# A minibinder against a Clostridium rRNA methylase

Target, an rRNA methylase from Clostridium sp., or possibly one domain of it: MAAAVTGMIGGISRSGSTSASAAARVSDSEASFIRTYNAQGEYQTKPAGTGNVYQIHGVRAVVTAAGGRQTVELYLKQAADDSRMYPVYRDMVQTMDSSVTDRQARQAYAELKSADYQNSINRPAVVAGKTSATYTVKEHKNGTVTCALTIFQMN

Starting design, a 93-residue minibinder: MDFFDEDFDEDEDENAEEVLRVFRKAMESEDYKGGLKRLRKLHKRLKRLLKEDPENAEKIRRNINRVEIYYNVLYALYQEQLREERRRHRRGA

The two are predicted to dock like this:
């Protein structure tokens, strides 16, 4: 019996030897990133317009792939609503780097929300594992607030 | 306005396309300093446009906000790039 069929779909030569978790595949596919997020996130994504925009727990997420990295922009109308923003931040960070603990994510988020951070010039990125985030809050003249928490891969 | 508004950047918007293009180019080339300069120019141009074209103010403000977001991302990456360069020089000295 010929072994010519060996290694077709389940074979080692397909994907296993390349470390299927290779950053290139995650970085090249927004859909793969979203599947990984949904596999471990507390709240599920819902498509919200174009293919790279989602709604999650009242947070609008925009996922942009560039330069082999994912950048996630999280928008919220009320910056003070941490009950919506924090779980999404944590789950996005842990999707980018599964070694980040809940404690580490909470500490990084607290730094992003701190008065020292919000008042600093050229707000430095706050690191959690291999991820970094910046947090911008803008109050408009009509009293509305736009919150933008951006998460990106550093390495 | 509702955060569940129409599709983000779905409408024809040359400014939104330029903002994203500048950001992606900087990310792909790792020329974060150059990207910061181009975003600063875009920011100034959009602020002028906001005064000159109040009928499109909402769209223009969204573009300004995205420039500011991308500026912060590139700034963070640029600072890390400088830190890595200092580490390599320390090792090479």
């Amino acid at each position: 019996m010929a072994a010519a069929v060996t290694g077709m779909i389940g074979g080692i030569s397909r994907s296993g030897s390349t470390s299927a978790s290779a950053a290139a595949r995650v970085s090249d596919s927004e859909a793969s990133f979203i599947r990984t997020y949904n596999a471990q996130g507390e709240y599920q994504t819902k498509p919200a317009g174009t293919g790279n925009v989602y709604q999650i727990h009242g947070v609008r997420a925009v996922v942009t792939a560039a330069g082999g990295r994912q950048t996630v922009e999280l928008y919220l109308k009320q910056a003070a609503d941490d009950s919506r923003m924090y779980p999404v931040y944590r789950d996005m960070v842990q999707t980018m780097d599964s070694s980040v603990t809940d404690r580490q994510a909470r500490q990084a988020y607290a730094e992003l929300k701190s008065a020292d951070y919000q008042n600093s010039i050229n707000r430095p990125a706050v690191v959690a594992g291999k991820t970094s985030a910046t947090y911008t809050v803008k109050e408009h003249k009509n009293g509305t607030v736009t919150c933008a928490l951006t998460i990106f891969q550093m390495n | 306005m509702d955060f569940f508004d129409e599709d983000f950047d779905e409408d024809e918007d040359e400014n939104a396309e330029e903002v994203l293009r500048v950001f992606r180019k900087a990310m792909e080339s790792e020329d974060y300093k150059g990207g910061l300069k181009r975003l600063r120019k875009l920011h100034k141009r959009l602020k002028r446009l906001l005064k000159e074209d109040p009928e499109n103010a909402e769209k223009i403000r969204r573009n300004i906000n995205r420039v500011e977001i991308y500026y912060n991302v590139l700034y963070a990456l640029y600072q890390e790039q400088l830190r890595e360069e200092r580490r390599r020089h320390r090792r090479g000295a």

The site lay mainly on the target's strands. Along binder helix 4, Arg66 and Glu68 formed salt bridges with target Glu73 and Lys138, while Ile69 rested on target Glu73, Tyr75 and Thr150. Further along, binder Asn72 met target Thr134, and binder Val73, Ala76, Leu77 and Glu80 covered target Phe152 and Met154. Binder Met27, in helix 2, touched target Ala66, and binder Phe3, in helix 1, touched target Leu76 and Lys77.

All structures and effects on binding were computed, and none was tested experimentally. Each mutant was made from the running best, initially the starting design, and replaced it only if predicted to bind better.

## N72P/A76E

Carrying N72P/A76E, the binder was predicted to bind less well than the running best. Contacts with target Thr134 and Phe152 gave way to an uncertain placement. Proline can disrupt a helix, and glutamate is a poor partner for an aromatic face, so either mutation could have been responsible.

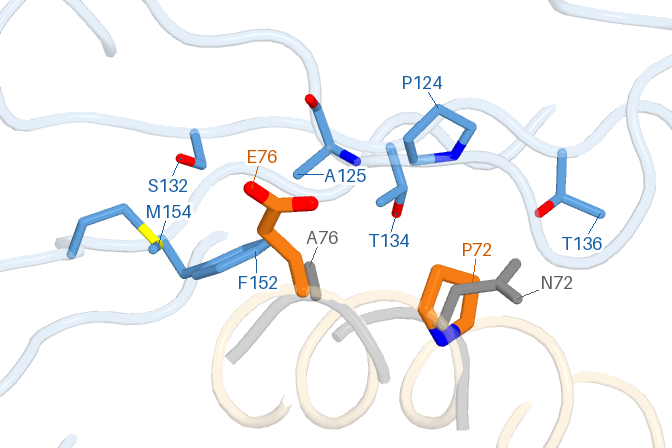
N72P/A76E laid onto the earlier pose near target Thr134 and Phe152, with old side chains gray, new ones orange and target residues blue. Dashes in these pictures mark polar contacts in a single prediction; some don't hold up in repeat predictions, and the text doesn't count them.

## Y70M/E80D

The computed outcome for Y70M/E80D, against the running best, was a wash. In helix 4, Tyr70 had grazed target Thr64 and Glu73, whereas methionine grazed only Glu73. The shorter Asp80 still reached target Met154, and a shift in pose brought binder Phe23 against target Thr71.

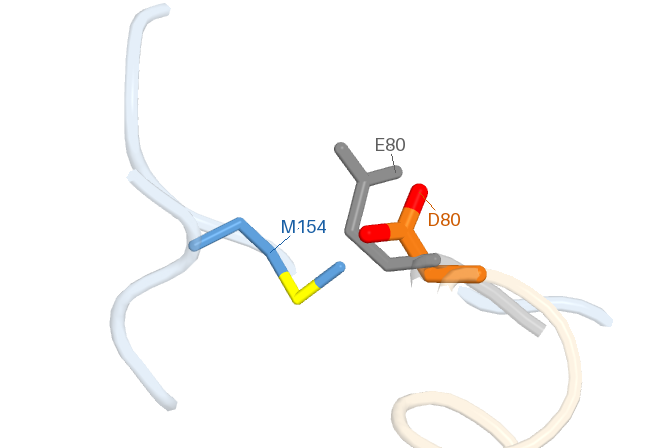
E80D beside target Met154.

## V73R/A76D

V73R/A76D likely made a far poorer binder than the running best. Both original side chains had lain against target Phe152, and the mutant had no reliable pose. Burying charges on this nonpolar patch was probably costly, although the two effects could not be separated.

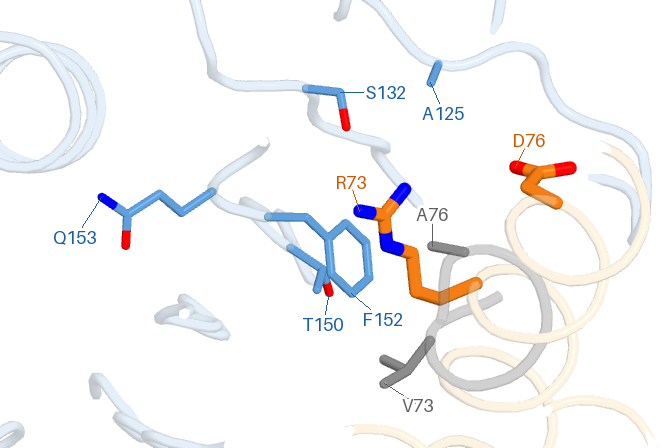
V73R/A76D near target Thr150 and Phe152.

## I69R

In this binder, I69R reduced predicted binding. Isoleucine had fitted against target Glu73, Tyr75 and Thr150, but arginine yielded no dependable complex. Despite the nearby acid, the position appeared to prefer compact nonpolar packing to a long, charged side chain.

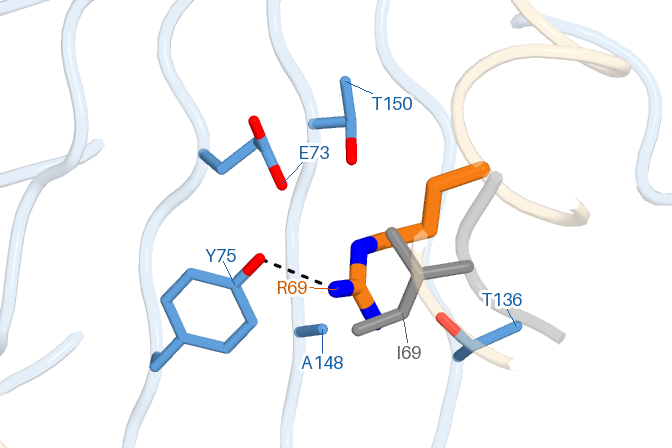
I69R among target Glu73, Tyr75 and Thr150.

## R24N

With R24N, the binder was expected to be weaker than the running best. Arg24, in helix 2, had only brushed target Thr64, Ala65 and Ala66, yet the mutant could not be placed with confidence. Such light contacts explained little, though asparagine has less reach and is less suited to a helix.

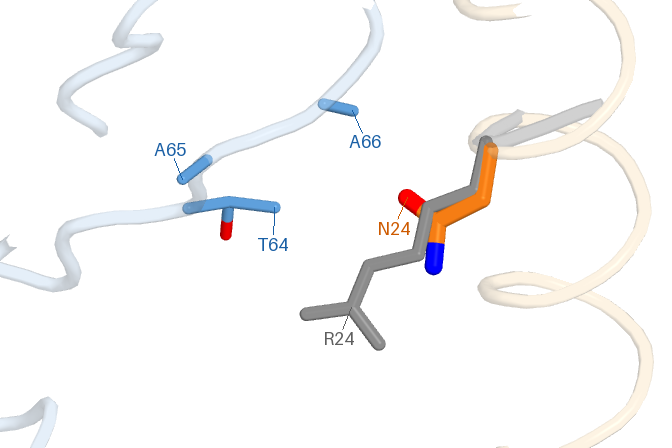
R24N laid onto the earlier pose beside target Thr64, Ala65 and Ala66.

## R66Y

The modeled result of R66Y was a loss relative to the running best. Tyrosine could not reproduce arginine's salt bridge to target Glu73, and no convincing pose emerged. Removing the positive charge was a plausible cause.

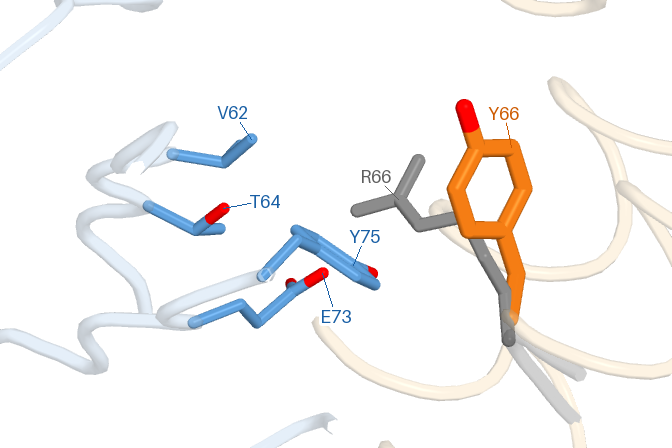
R66Y laid onto the earlier pose near target Glu73 and Tyr75.

## M27Y

M27Y was likely a much poorer binder than the running best. Methionine had rested on target Ala66, whereas the tyrosine mutant lacked a well-defined placement. A broad, rigid ring may not have fitted where a flexible chain did.

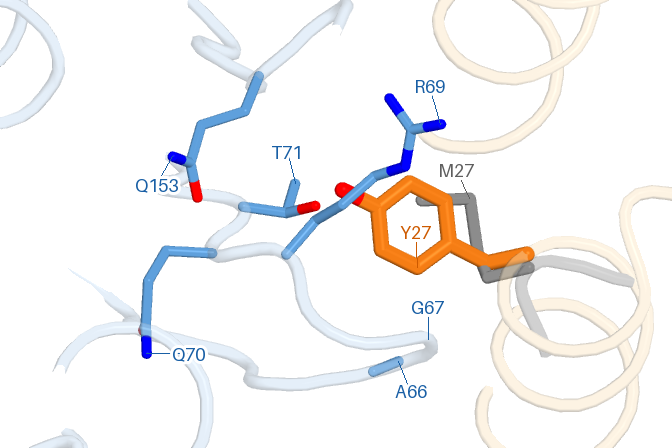
M27Y laid onto the earlier pose near target Ala66 and Arg69.

## F23N

F23N sharply reduced predicted binding. Phe23, in helix 2, had made only glancing contact with target Thr71, too little to explain why the mutant's pose became unreliable. The ring may also have supported the binder's own fold, a role that a small polar amide would fill poorly.

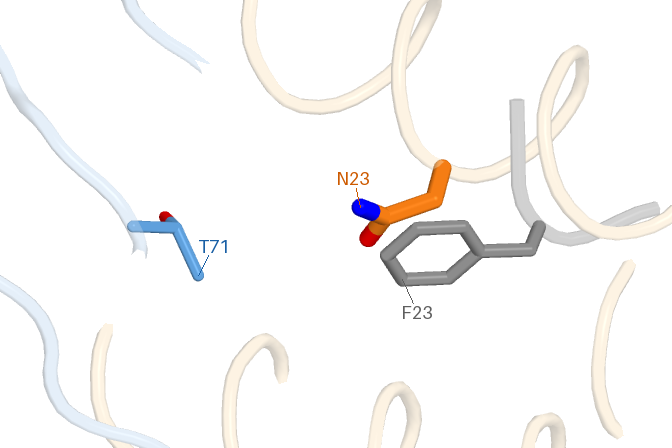
F23N beside target Thr71.

## M27L

Carrying M27L, the binder was essentially unchanged in predicted binding. Leucine kept the contact with target Ala66, suggesting that an aliphatic chain sufficed where tyrosine had not. As the pose shifted, binder Phe23 settled on target Thr64 and Thr71, and binder Arg24 paired with target Glu30. Binder Glu68 and Leu77, however, parted from target Lys138 and Phe152.

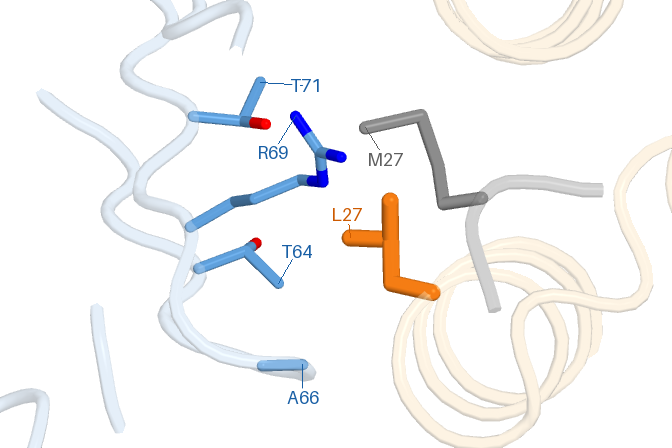
M27L near target Ala66 and Thr71.

## E6D

For E6D, the computed comparison with the running best was a draw. The pose moved, but neither acid at this helix 1 position made a lasting target contact, consistent with the negligible effect of shortening it.

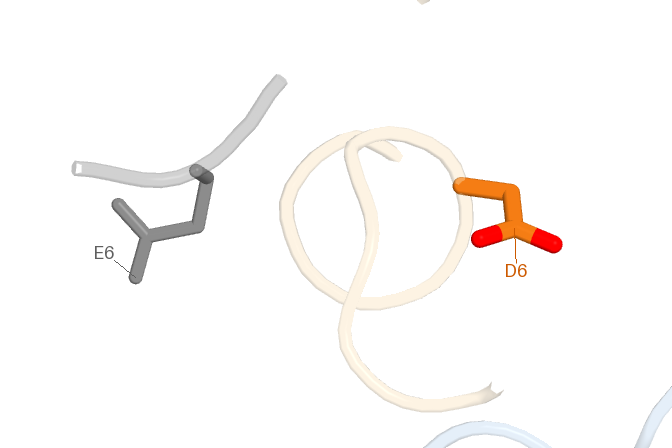
E6D with the old binder laid onto the new pose and no target residue close enough to draw.

## E28T

E28T was likely on par with the running best. In helix 2, glutamate had skimmed target Gly67, and threonine skimmed Ala66 as well. In the altered pose, binder Phe23, Asn65 and Ala76 gained packing on target Thr64, Lys138 and Met154, respectively. Binder Ile69, Leu77 and Glu80 lost theirs on target Tyr75, Phe152 and Met154, and the exchanges apparently balanced.

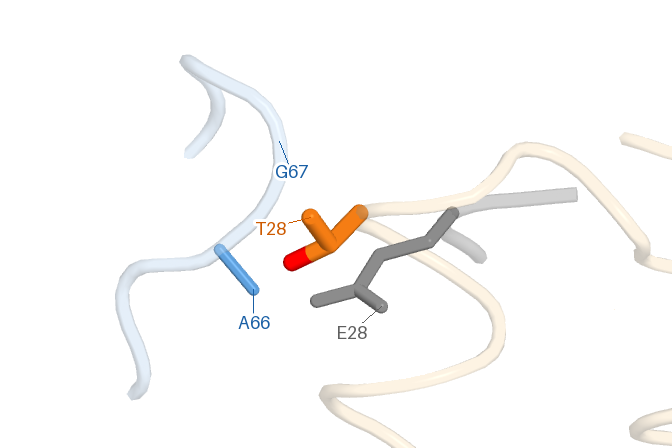
E28T beside target Ala66 and Gly67.

## V73Y

In this binder, V73Y weakened predicted binding. Valine had sat against target Phe152, but tyrosine left the pose in doubt. An aromatic partner might seem suitable for phenylalanine, yet the space probably accommodated only a smaller side chain.

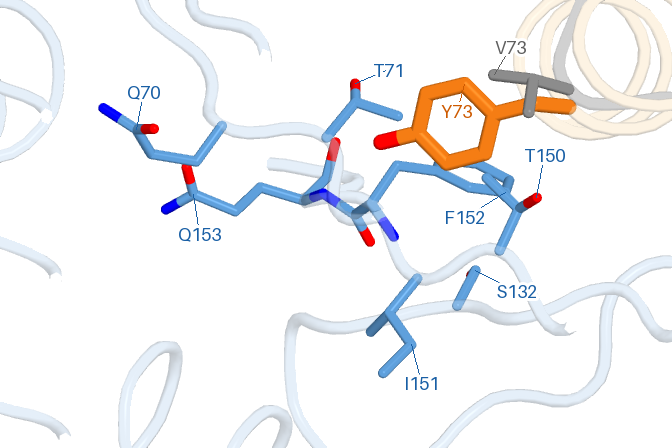
V73Y laid onto the earlier pose near target Thr150 and Phe152.

## R24F

Bearing R24F, the binder was severely impaired in predicted binding. Arginine's light touch on target Thr64, Ala65 and Ala66 was replaced by no trustworthy pose. Since asparagine had also fared poorly, arginine's combination of reach, flexibility and charge may have mattered more than those contacts suggested.

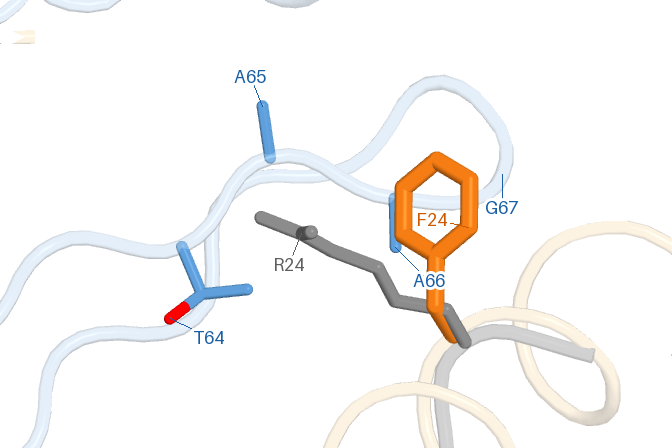
R24F laid onto the earlier pose beside target Thr64, Ala65 and Ala66.

## F8K

The predicted outcome for F8K was neither gain nor loss against the running best. Phe8, in helix 1, had grazed target Thr50, Val53, Arg60 and Val62, while lysine found no steady partner. The pose shifted, adding binder Phe23 packing on target Thr64 and breaking the bridge from binder Glu68 to target Lys138. The ring thus appeared dispensable.

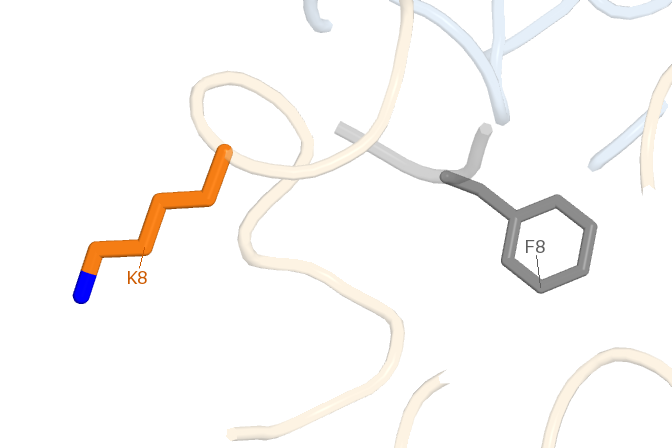
F8K with the old binder laid onto the new pose and no target residue close enough to draw.

## R66K

R66K likely made a far better binder, and the mutant became the running best. Lysine preserved the salt bridge to target Glu73 and, in a shifted pose, also packed against that residue. Together with R66Y, this suggested a need for positive charge, with the slimmer lysine fitting more closely than arginine. The added contact alone hardly accounted for so large a gain.

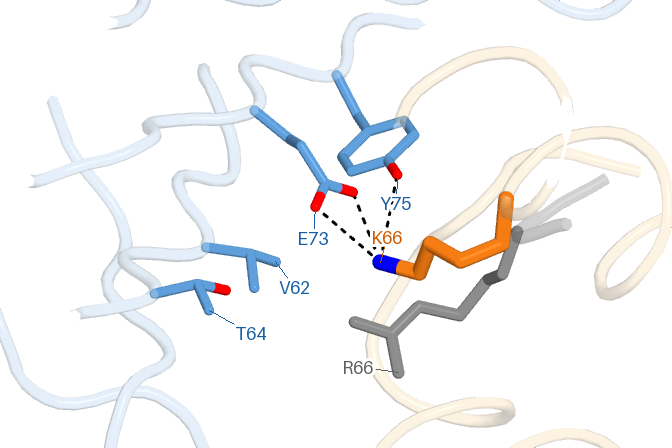
R66K near target Glu73 and Tyr75.

## K25E/N65H

K25E/N65H boosted predicted binding, and both mutations were carried forward. Position 25, in helix 2, had no steady target contact before or after. In helix 4, Asn65 had likewise lacked a partner, but histidine formed a hydrogen bond to target Thr136 and leaned on Lys138.

Elsewhere, binder Glu58 and Tyr70 gained hydrogen bonds to target His140 and Glu73, and binder Glu28 met target Ala66. Binder Arg24 and Ile69 lost packing on target Ala66 and Glu73. Histidine offered the more direct explanation, but neither mutation was tested alone.

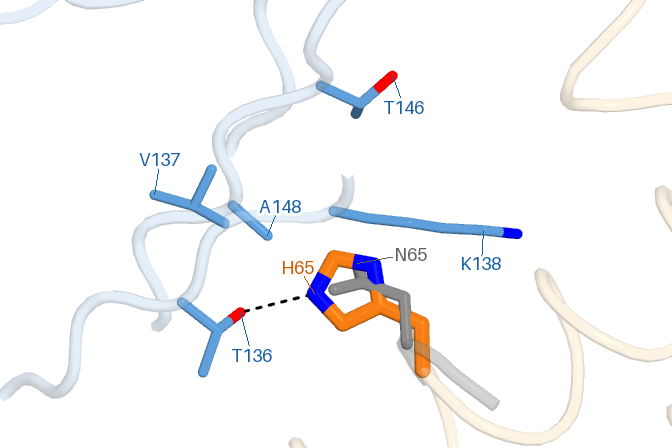
N65H beside target Thr136 and Lys138.

## E30K

Carrying E30K, the binder matched the running best in predicted binding. This loop position made no persistent target contact with either charge, which probably explained its tolerance. New packing between binder Asp5 and target Arg60 brought no evident benefit.

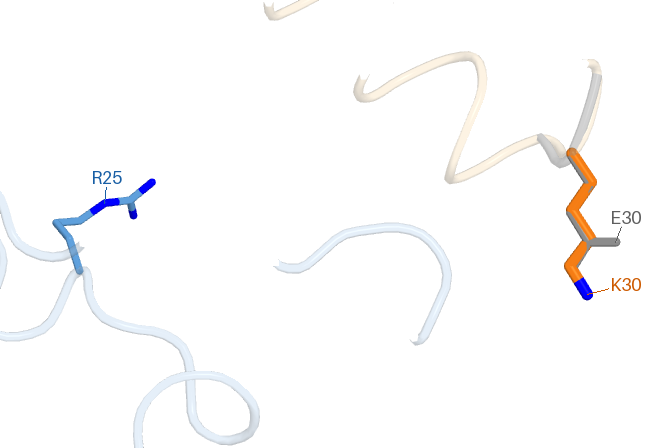
E30K with target Arg25.

## H65W

The computed outcome for H65W was a gain, making this mutant the running best. Tryptophan retained the hydrogen bond to target Thr136 and the packing on Lys138, and extended onto target Tyr75, Val137, Thr146, Cys147 and Ala148. Its larger ring system presumably covered more of the strand surface while still offering an NH donor. The pose shifted, and binder Phe4 left target Arg60.

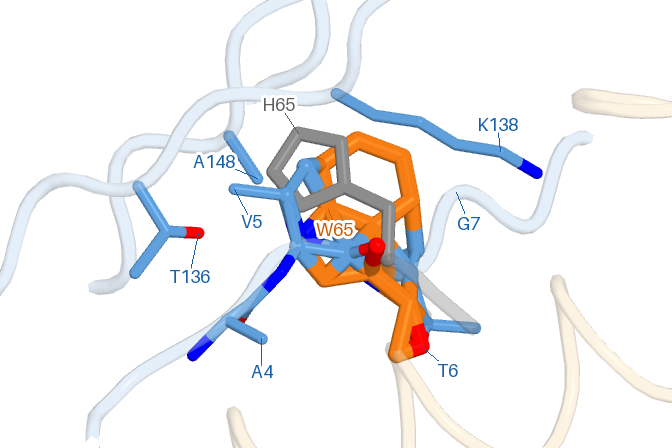
H65W near target Thr136, Lys138 and Ala148.

## What the predictions favored

The best design overall carried K25E/N65W/R66K. It had a confidently modeled interface and was predicted to bind far better than the starting design.

Final design: MDFFDEDFDEDEDENAEEVLRVFREAMESEDYKGGLKRLRKLHKRLKRLLKEDPENAEKIRRNIWKVEIYYNVLYALYQEQLREERRRHRRGA

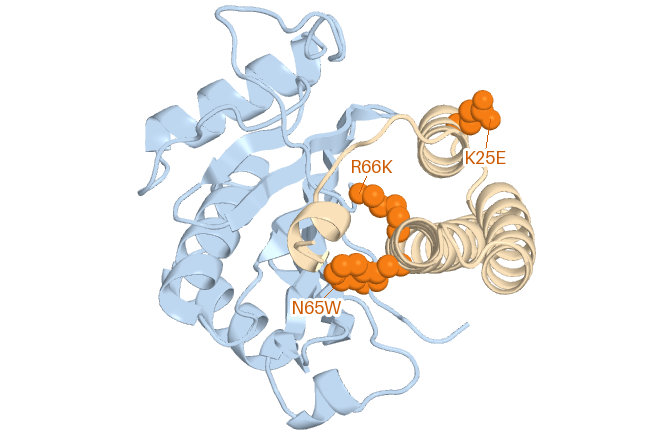
The final complex, with the target pale blue, the binder pale orange and side chains differing from the start as orange spheres.

Helix 4 carried most of the interface. At binder position 65, the predictions favored a large aromatic side chain able to hydrogen-bond to target Thr136. At position 66 they favored lysine, which in the final model paired with target Glu73 and hydrogen-bonded to Tyr75. Compact nonpolar residues suited binder position 69, against target Tyr75 and Thr150, and positions 73 and 76, against target Phe152. Binder Leu77 and Glu80 extended the packing onto target Met154.

In helix 2, the predictions favored keeping Phe23 against target Thr71, an aliphatic residue at position 27 against target Ala66, and Arg24, which ultimately hydrogen-bonded to the backbone of target Ala65. Binder positions 6, 8 and 30 tolerated the mutations tried.

The predictions argued against aromatic rings at binder positions 24, 27, 66 and 73, asparagine at 23 or 24, and arginine at 69. From paired mutations only, they also cautioned against proline within helix 4 and charges facing target Phe152.